The target is a DUF5753 domain-containing protein from Kibdelosporangium aridum, possibly just one domain of it. Its binding site combines hydrophobic strands, a helical face bearing charged and nonpolar side chains, and nearby loops.

Target sequence: MRQQQRLFDKPRIKLHALIHESILQREIGQEQIFRLIELADLRNVTIQVVPQSTKMPPGLSGSAVILSFDDADEPDVAFTDTLVELVEIQEKRRVGIVRNTLRRLEATALSPQATVSLLKETT

The binder is a nanobody, numbered sequentially along its chain rather than by an antibody scheme.

Starting sequence: QVQLQESGGGLVQAGGSLRVSCAASGRTSSVNAYAWFRQAPGKEREFLAAMLLRVVPLYGDSVRGRFTISRDYAKNSVDLQLDGLRPEDTAVYYCAATLNLLFFLLENGYDYWGQGTQVTVSS

Modelled complex:
Amino acid sequence: MRQQQRLFDKPRIKLHALIHESILQREIGQEQIFRLIELADLRNVTIQVVPQSTKMPPGLSGSAVILSFDDADEPDVAFTDTLVELVEIQEKRRVGIVRNTLRRLEATALSPQATVSLLKETT
Amino acid sequence: QVQLQESGGGLVQAGGSLRVSCAASGRTSSVNAYAWFRQAPGKEREFLAAMLLRVVPLYGDSVRGRFTISRDYAKNSVDLQLDGLRPEDTAVYYCAATLNLLFFLLENGYDYWGQGTQVTVSS
């Protein structure tokens, strides 16, 4: 039985992250790869790697994250990694842009399972 | 490189309130999330609340509606207001920080921890 470090027992929060492959090659160490693998095992988390050949749209240089909440009164929040900083996005129109971009990139992204396989090979 | 120090614990009667504070020092601009946990004797550590980047609060199910996390930029602290306290809230309260936003869902994703502050709630 796998020991899981779950901070939330029911999926009140869903996390969907797309990570460009280049981040794995130049910006992340082995301990953080291991943490990504553990994170990907959580039921409320989806992590997908976007192949290096995929061009990221402007403003999404390395990774993008959407946090979604069960409570309808709590709007989604997006986080994007630019070349300079991690940017938190709460304005609905801009969150919508990130969400639509993730949806399109998902077509070329590795599946969650293939992502985990890649992460294990990167160690 | 980030140091965390909790304060504000003490003895309080059931139904009372208490405010615990986490003073952060060092390279705090690199912190992506702060969190509060607690641990009662013989129990596993329990997530209470997190503050993502600077503004997004998250709460564990057991304390929702009773505890409030907030950021005090003047004091460079992350505070947890504990309202409606019960004897079962008796525990050591810990502040923790992570430098990587993705890992806020994992207890082992928090690299920096304070020493803890004792909260005791009498019946």

Nothing here is measured: all structures and effects are predicted. Each mutant is made from, and compared with, the parent sequence, the best binder so far. CDR1, CDR2 and CDR3 are the nanobody's binding loops.

## Mutant 1

In CDR2, Leu53 contacts target Phe79, Leu86 and Glu88, and Leu58 contacts target Ile13 and Phe69. CDR3's Phe103 lies against target Gln32, Arg35 and Leu36. Do L53F, L58K and F103Y weaken binding?

Prediction: Yes, it is weaker. Binder Phe53 keeps only target Glu88, while Lys58 and Tyr103 keep their partners and add target Phe8 and Leu39, respectively. Polar groups may suit these greasy surfaces poorly.

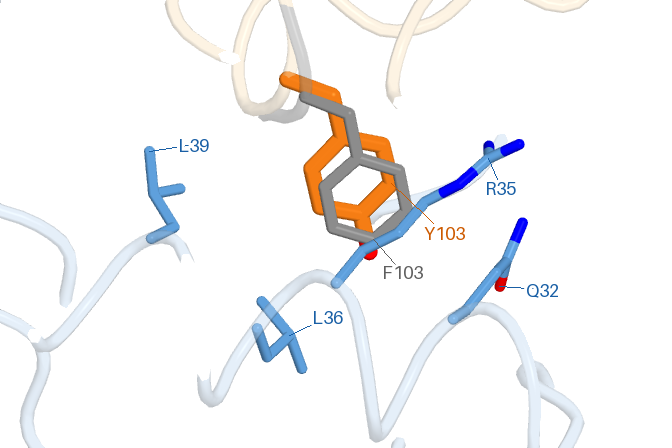
F103Y beside target Gln32, Arg35, Leu36 and Leu39, with the old side chain gray, the new orange and target residues blue. In every panel, a dashed line is a polar contact in that particular model; the discussion ignores those that don't recur across predictions.

## Mutant 2

CDR3's Gly109 grazes target Arg35. Is G109N, with L53F and L58Y at those same CDR2 positions, enhancing, neutral or detrimental?

Prediction: Strongly detrimental. No reliable pose emerges, so contacts cannot explain the loss; the two new rings may crowd the interface.

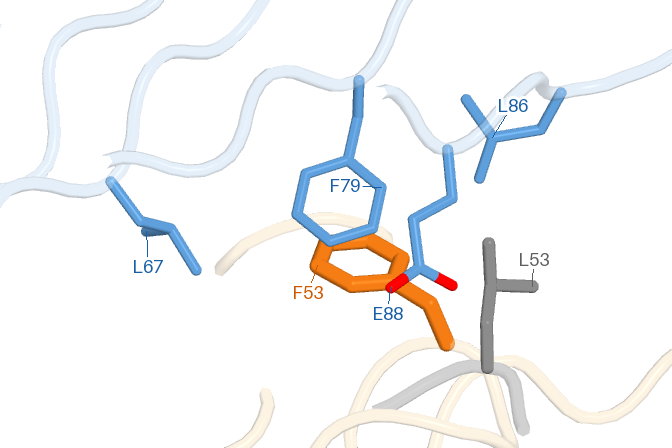
L53F laid onto the parent's pose, near target Leu67, Phe79, Leu86 and Glu88.

## Mutant 3

CDR2's Val56 rests on target Val77. In CDR3, Leu101 meets target Phe79 and Leu86, and Tyr110 brushes target Leu7. Where does the V56L, L101Y, Y110D mutant land relative to the parent sequence?

Prediction: Far below it. Again the binder cannot be placed confidently, leaving the cause uncertain.

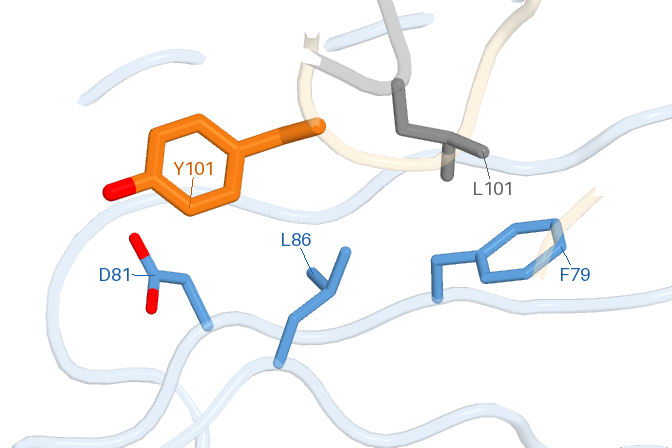
L101Y laid onto the parent's pose, near target Phe79, Asp81 and Leu86.

## Mutant 4

CDR3's Leu106 lies on target Arg35 and Leu39. Should L106M, paired with L101I beside the target's strands, bind worse than the parent sequence?

Prediction: No, it should bind better, and it becomes the parent. Binder Ile101 retains target Phe79 and Leu86, Met106 adds target Glu38, and Phe103 reaches target Leu39. Reshaping these hydrophobic side chains plausibly improves the fit.

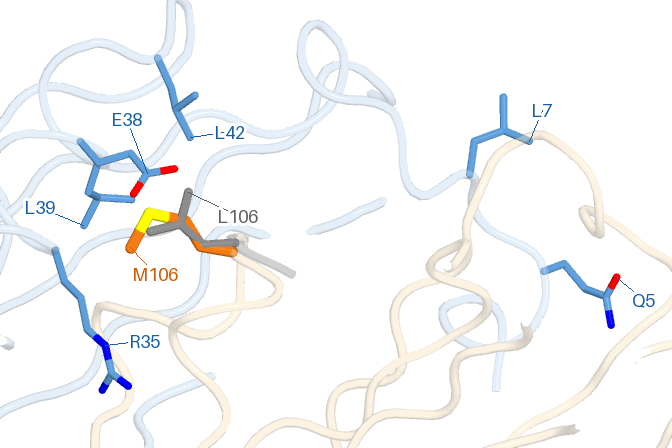
L106M near target Arg35, Glu38, Leu39 and Leu42.

## Mutant 5

CDR2's Val55 skims target Glu88 and Gln90, close to binder Leu53; Gly109 still grazes target Arg35. Would L53V, V55A and G109L outcompete the parent sequence?

Prediction: Plausibly not; they look evenly matched. Binder Val53 keeps leucine's contacts, Ala55's backbone hydrogen-bonds to target Glu88 and Gln90, and Leu109 meets target Arg35. Binder Met106 and Asn108 lose that arginine, perhaps cancelling the gains.

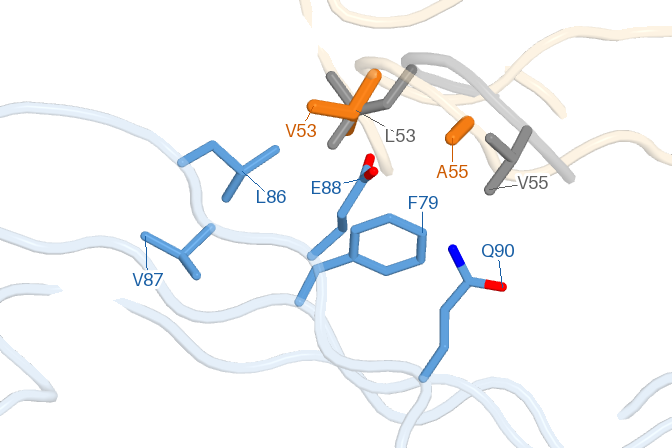
L53V and V55A near target Phe79, Leu86, Glu88 and Gln90.

## Mutant 6

CDR1's Asn32 just reaches target Leu86, which binder Leu53 also contacts; Met106 lies along the target helix. Do N32Q, L53G and M106L weaken binding?

Prediction: No, they strengthen it, and all are carried forward. Binder Gln32 settles against target Leu86, Leu106 keeps methionine's contacts, and Gly53 makes little contact. Glutamine's reach or glycine's flexibility may help.

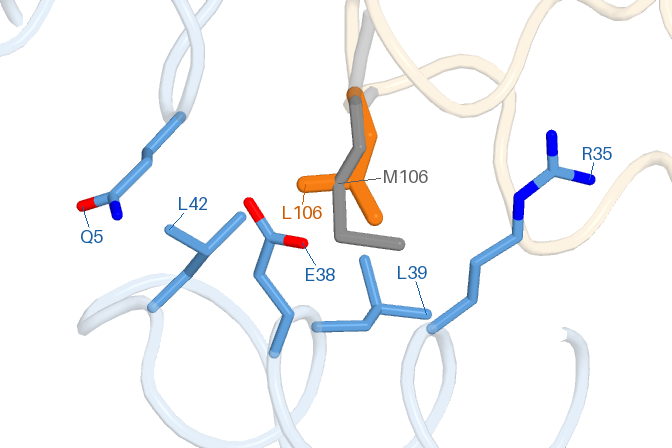
M106L near target Arg35, Glu38, Leu39 and Leu42.

## Mutant 7

Binder Gln32 contacts target Leu86, Arg54's backbone in CDR2 bonds to target Glu88, and CDR3's Asp111 forms a salt bridge with target Arg35. Are Q32L, R54K and D111H together enhancing, neutral or detrimental?

Prediction: Strongly detrimental. The first two contacts survive, but binder His111 offers only a hydrogen bond, and Ile101 loses target Leu86. The missing charge pair is a likely contributor.

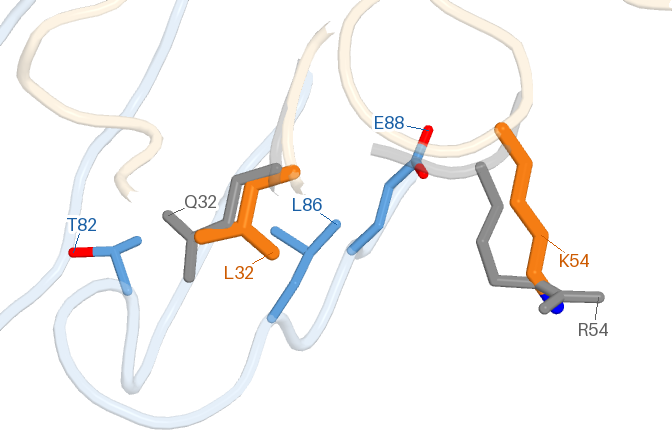
Q32L and R54K near target Thr82, Leu86 and Glu88.

## Mutant 8

Binder Val55 and Gly109 only skim the target, and CDR2's Pro57 has no lasting contact. Where does the V55S, P57H, G109Q mutant land?

Prediction: Above the parent sequence, which it replaces. Binder Ser55 hydrogen-bonds to target Glu88 and Gln90. Gln109 bonds to target Arg35 and Glu38 and leans on Leu39, while His57 stays unengaged. Supplying partners for the target's polar groups probably helps.

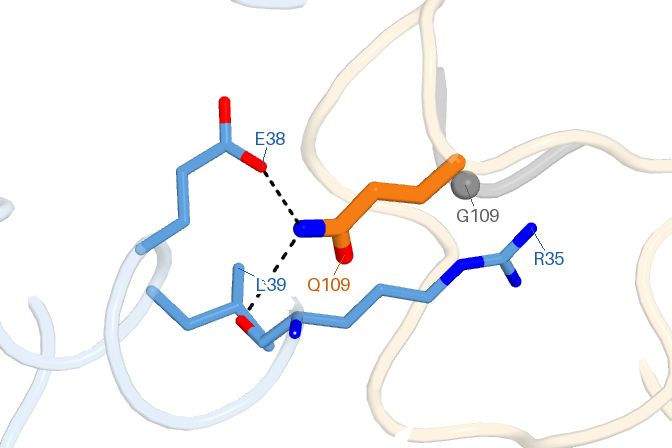
G109Q beside target Arg35, Glu38 and Leu39.

## Mutant 9

CDR2's Leu52 contacts target Phe79, and Arg54 now pairs with target Glu85. CDR3's Asn108 touches target Gln4 and bonds to Glu38. Should L52V, R54K and N108T bind worse?

Prediction: No, about the same. The salt bridge and hydrogen bond disappear and binder Val52 makes scant contact. These interactions may be dispensable, or offset by new packing on target Ile13 and Phe69.

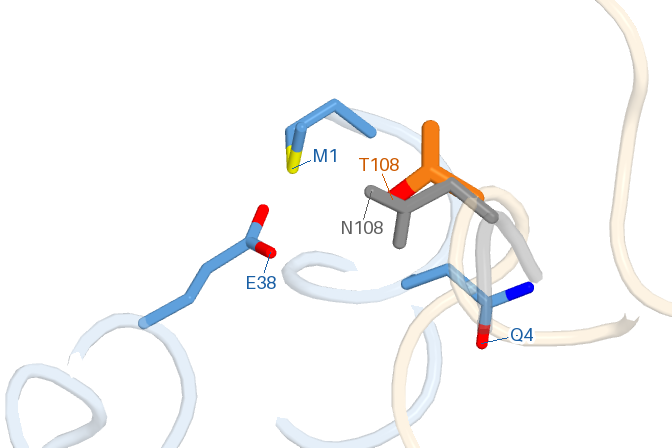
N108T near target Met1, Gln4 and Glu38.

## Mutant 10

Binder Leu106 contacts target Arg6, Glu38, Leu39 and Leu42, while Asn108 and Gln109 both bond to target Glu38. Would L106H, N108A and Q109K outcompete the parent sequence?

Prediction: No, it would plausibly lose badly. Binder Lys109 gains a salt bridge to target Glu38, but His106 makes only glancing contacts and Ala108 none that persist. One charge pair apparently cannot replace the lost packing and hydrogen bonds.

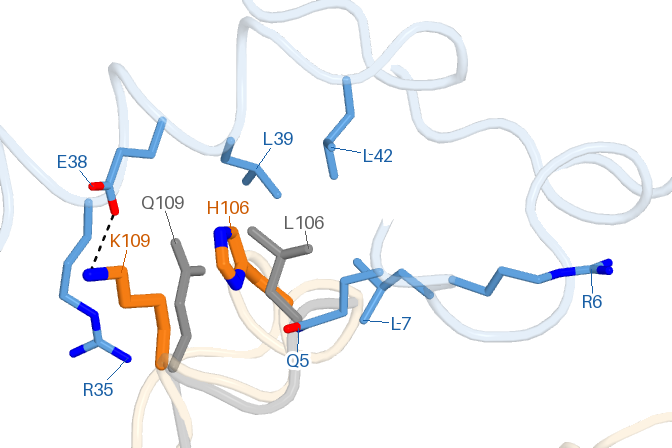
L106H and Q109K near target Arg35, Glu38, Leu39 and Leu42.

## Mutant 11

Binder Gly53 grazes target Phe79, Leu86 and Glu88; CDR3's Glu107 brushes target Gln5 and Leu7. Do G53N and E107Y weaken binding?

Prediction: No, binding is essentially unchanged. Binder Asn53 touches target Leu86 and bonds to Glu88, while Tyr107 pairs backbones with target Gln5. Such bonds may merely replace those to water.

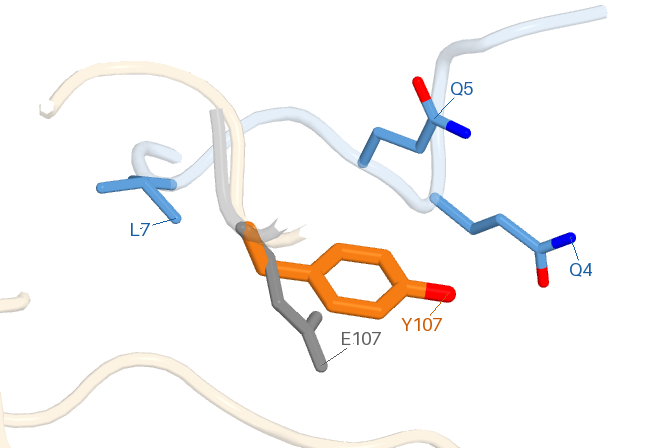
E107Y near target Gln4, Gln5 and Leu7.

## Mutant 12

Binder Leu52 rests on target Phe79, next to the lightly engaged Gly53; Tyr110 brushes target Leu7. Are L52F, G53A and Y110L enhancing, neutral or detrimental?

Prediction: Detrimental. Binder Phe52 adds target Leu67 and Val77, Ala53's backbone bonds to target Glu88, and Leu110 stays peripheral. However, Phe103 loses target Leu39 and Phe104 loses target Leu15, suggesting that CDR3 is displaced.

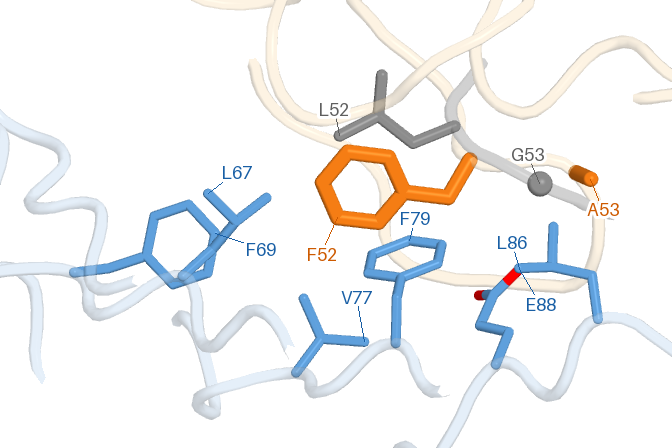
L52F and G53A near target Leu67, Val77, Phe79 and Glu88.

## Mutant 13

Binder Gln32 and Leu52 contact target Leu86 and Phe79, respectively, while Phe103 spans target Gln32, Arg35, Leu36 and Leu39. Where does the Q32W, L52M, F103V mutant land?

Prediction: Far below the parent sequence. Binder Trp32 adds target Phe79, but Met52 loosens and Val103 has no stable contact. Valine is probably too short to reach the helix.

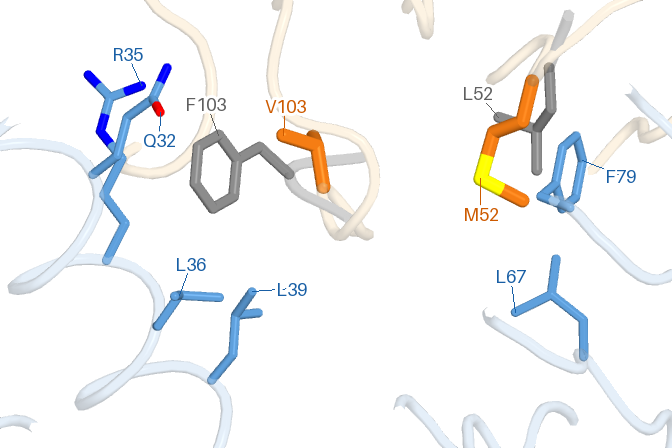
F103V and L52M near target Gln32, Arg35, Leu36, Leu39 and Phe79.

## Mutant 14

Binder Gln32 and Gly53 sit by target Leu86, and Gln109 bonds to target Arg35 and Glu38. Should Q32S, G53L and Q109G bind worse?

Prediction: Yes, worse than the parent sequence. Binder Leu53 packs broadly from target Phe79 to Glu88, but Ser32 and Gly109 hardly reach the target. The lost glutamine contacts likely outweigh that packing.

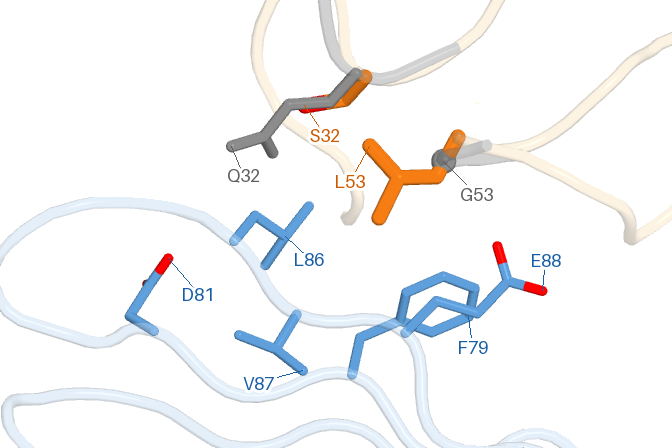
G53L and Q32S near target Phe79, Leu86, Val87 and Glu88.

## Mutant 15

CDR3's Leu105 contacts target Leu15 and pairs backbones with Leu7; binder Asp111 bridges to target Arg35. Would L105T and D111Y outcompete the parent sequence?

Prediction: No, plausibly it would lose heavily. Binder Thr105 keeps the backbone bond but trades target Leu15 for Phe8, and Tyr111 only brushes target Glu31. Losing either the hydrophobic contact or the salt bridge could be responsible.

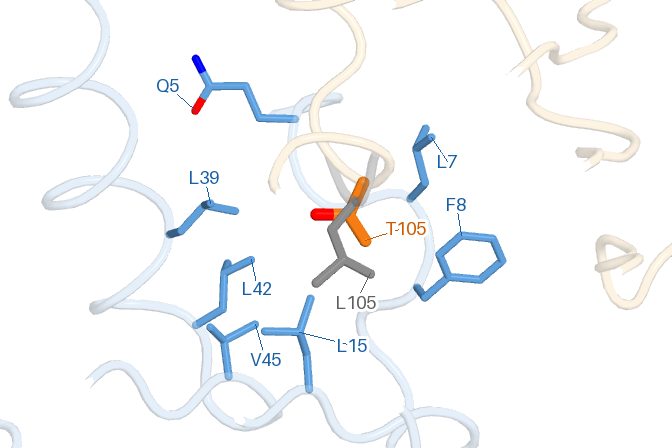
L105T near target Leu7, Phe8, Leu15 and Leu39.

## Mutant 16

Binder Leu58 contacts target Phe8, Ile13 and Phe69, while Gln32 and Gln109 engage target Leu86 and the helix, respectively. Do Q32S, L58V and Q109G weaken binding?

Prediction: Yes, it is weaker. Binder Val58 loses target Phe69, and Ser32 and Gly109 again fall short. Both mutants lacking this glutamine pair fare worse, suggesting that at least one of the two matters.

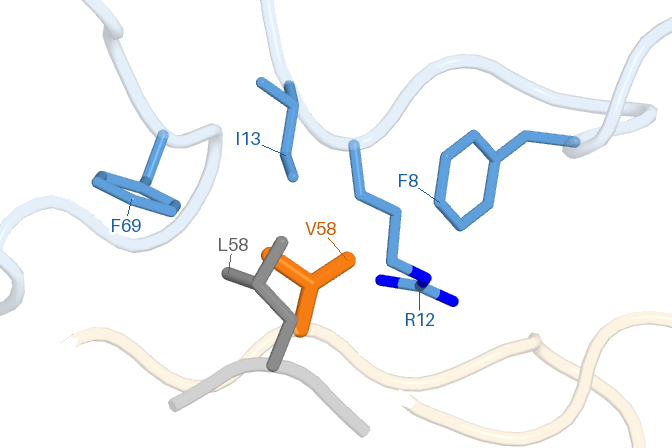
L58V near target Phe8, Arg12, Ile13 and Phe69.

## Mutant 17

Binder Arg54 pairs with target Glu85, Leu106 covers the helix around target Leu39, and Glu107 brushes target Gln5. Are R54L, L106Q and E107R enhancing, neutral or detrimental?

Prediction: Detrimental. Binder Arg107 bonds to the backbone of target Gln4 and Gln5, but Leu54 cannot form the salt bridge, and Gln106 and Gln109 both lose target Glu38. Gln106 also leaves target Leu39, so a weaker hold on the helix seems likely.

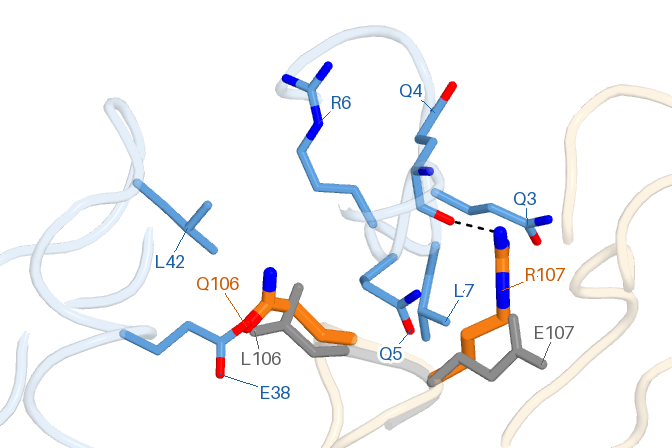
L106Q and E107R near target Gln4, Gln5, Glu38 and Leu42.

## Mutant 18

CDR2's Tyr59 grazes target Phe8, and binder Glu107 skims target Gln5 and Leu7. Where does the Y59M, E107S mutant land?

Prediction: On par with the parent sequence. Binder Met59 remains marginal, and Ser107 hydrogen-bonds to target Gln5. Both positions appear tolerant.

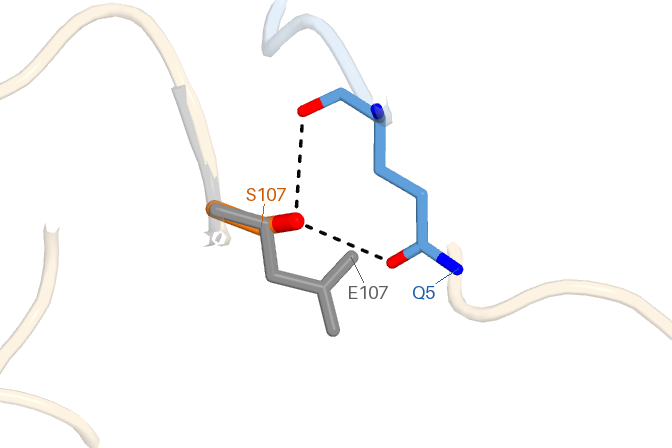
E107S beside target Gln5.

## The resulting design

The best overall is mutant 8, predicted to bind far better than the start, with a confidently modelled interface. It carries N32Q, L53G, V55S, P57H, L101I and G109Q.

Final sequence: QVQLQESGGGLVQAGGSLRVSCAASGRTSSVQAYAWFRQAPGKEREFLAAMLGRSVHLYGDSVRGRFTISRDYAKNSVDLQLDGLRPEDTAVYYCAATLNILFFLLENQYDYWGQGTQVTVSS

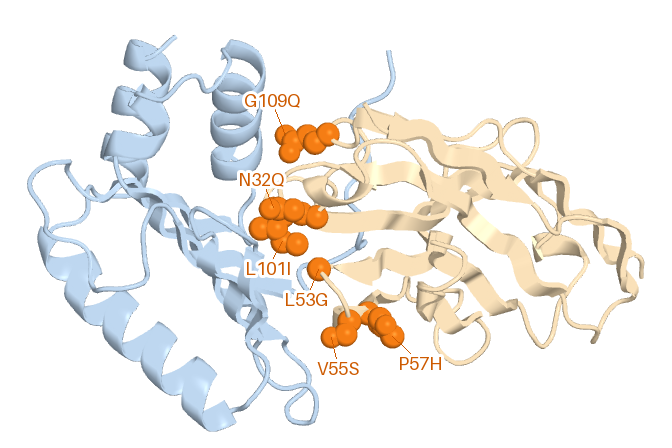
The final complex, target pale blue and binder pale orange, with side chains that differ from the start as orange spheres.

The predictions favor a hydrophobic CDR3 core: binder Ile101 on target Phe79 and Leu86, Phe103 on the helix, Phe104 and Leu105 on target Leu15, and leucine or methionine at 106 near target Leu39. Binder Leu58 and framework Phe37 and Phe47 extend this surface to target Leu7, Phe8, Ile13 and Phe69.

Around that core, they favor binder Asp111 opposite target Arg35, Gln109 bonding to target Arg35 and Glu38, Ser55 facing target Glu88 and Gln90, and Gln32 against target Leu86. Position 53 needs no large side chain, and 59 and 107 tolerate change.

They disfavor mutants with aromatic rings at binder positions 52 or 53, polar side chains at 105 or 106, a small residue at 103, or no acid at 111. Because every mutant combines mutations, these preferences remain inferences.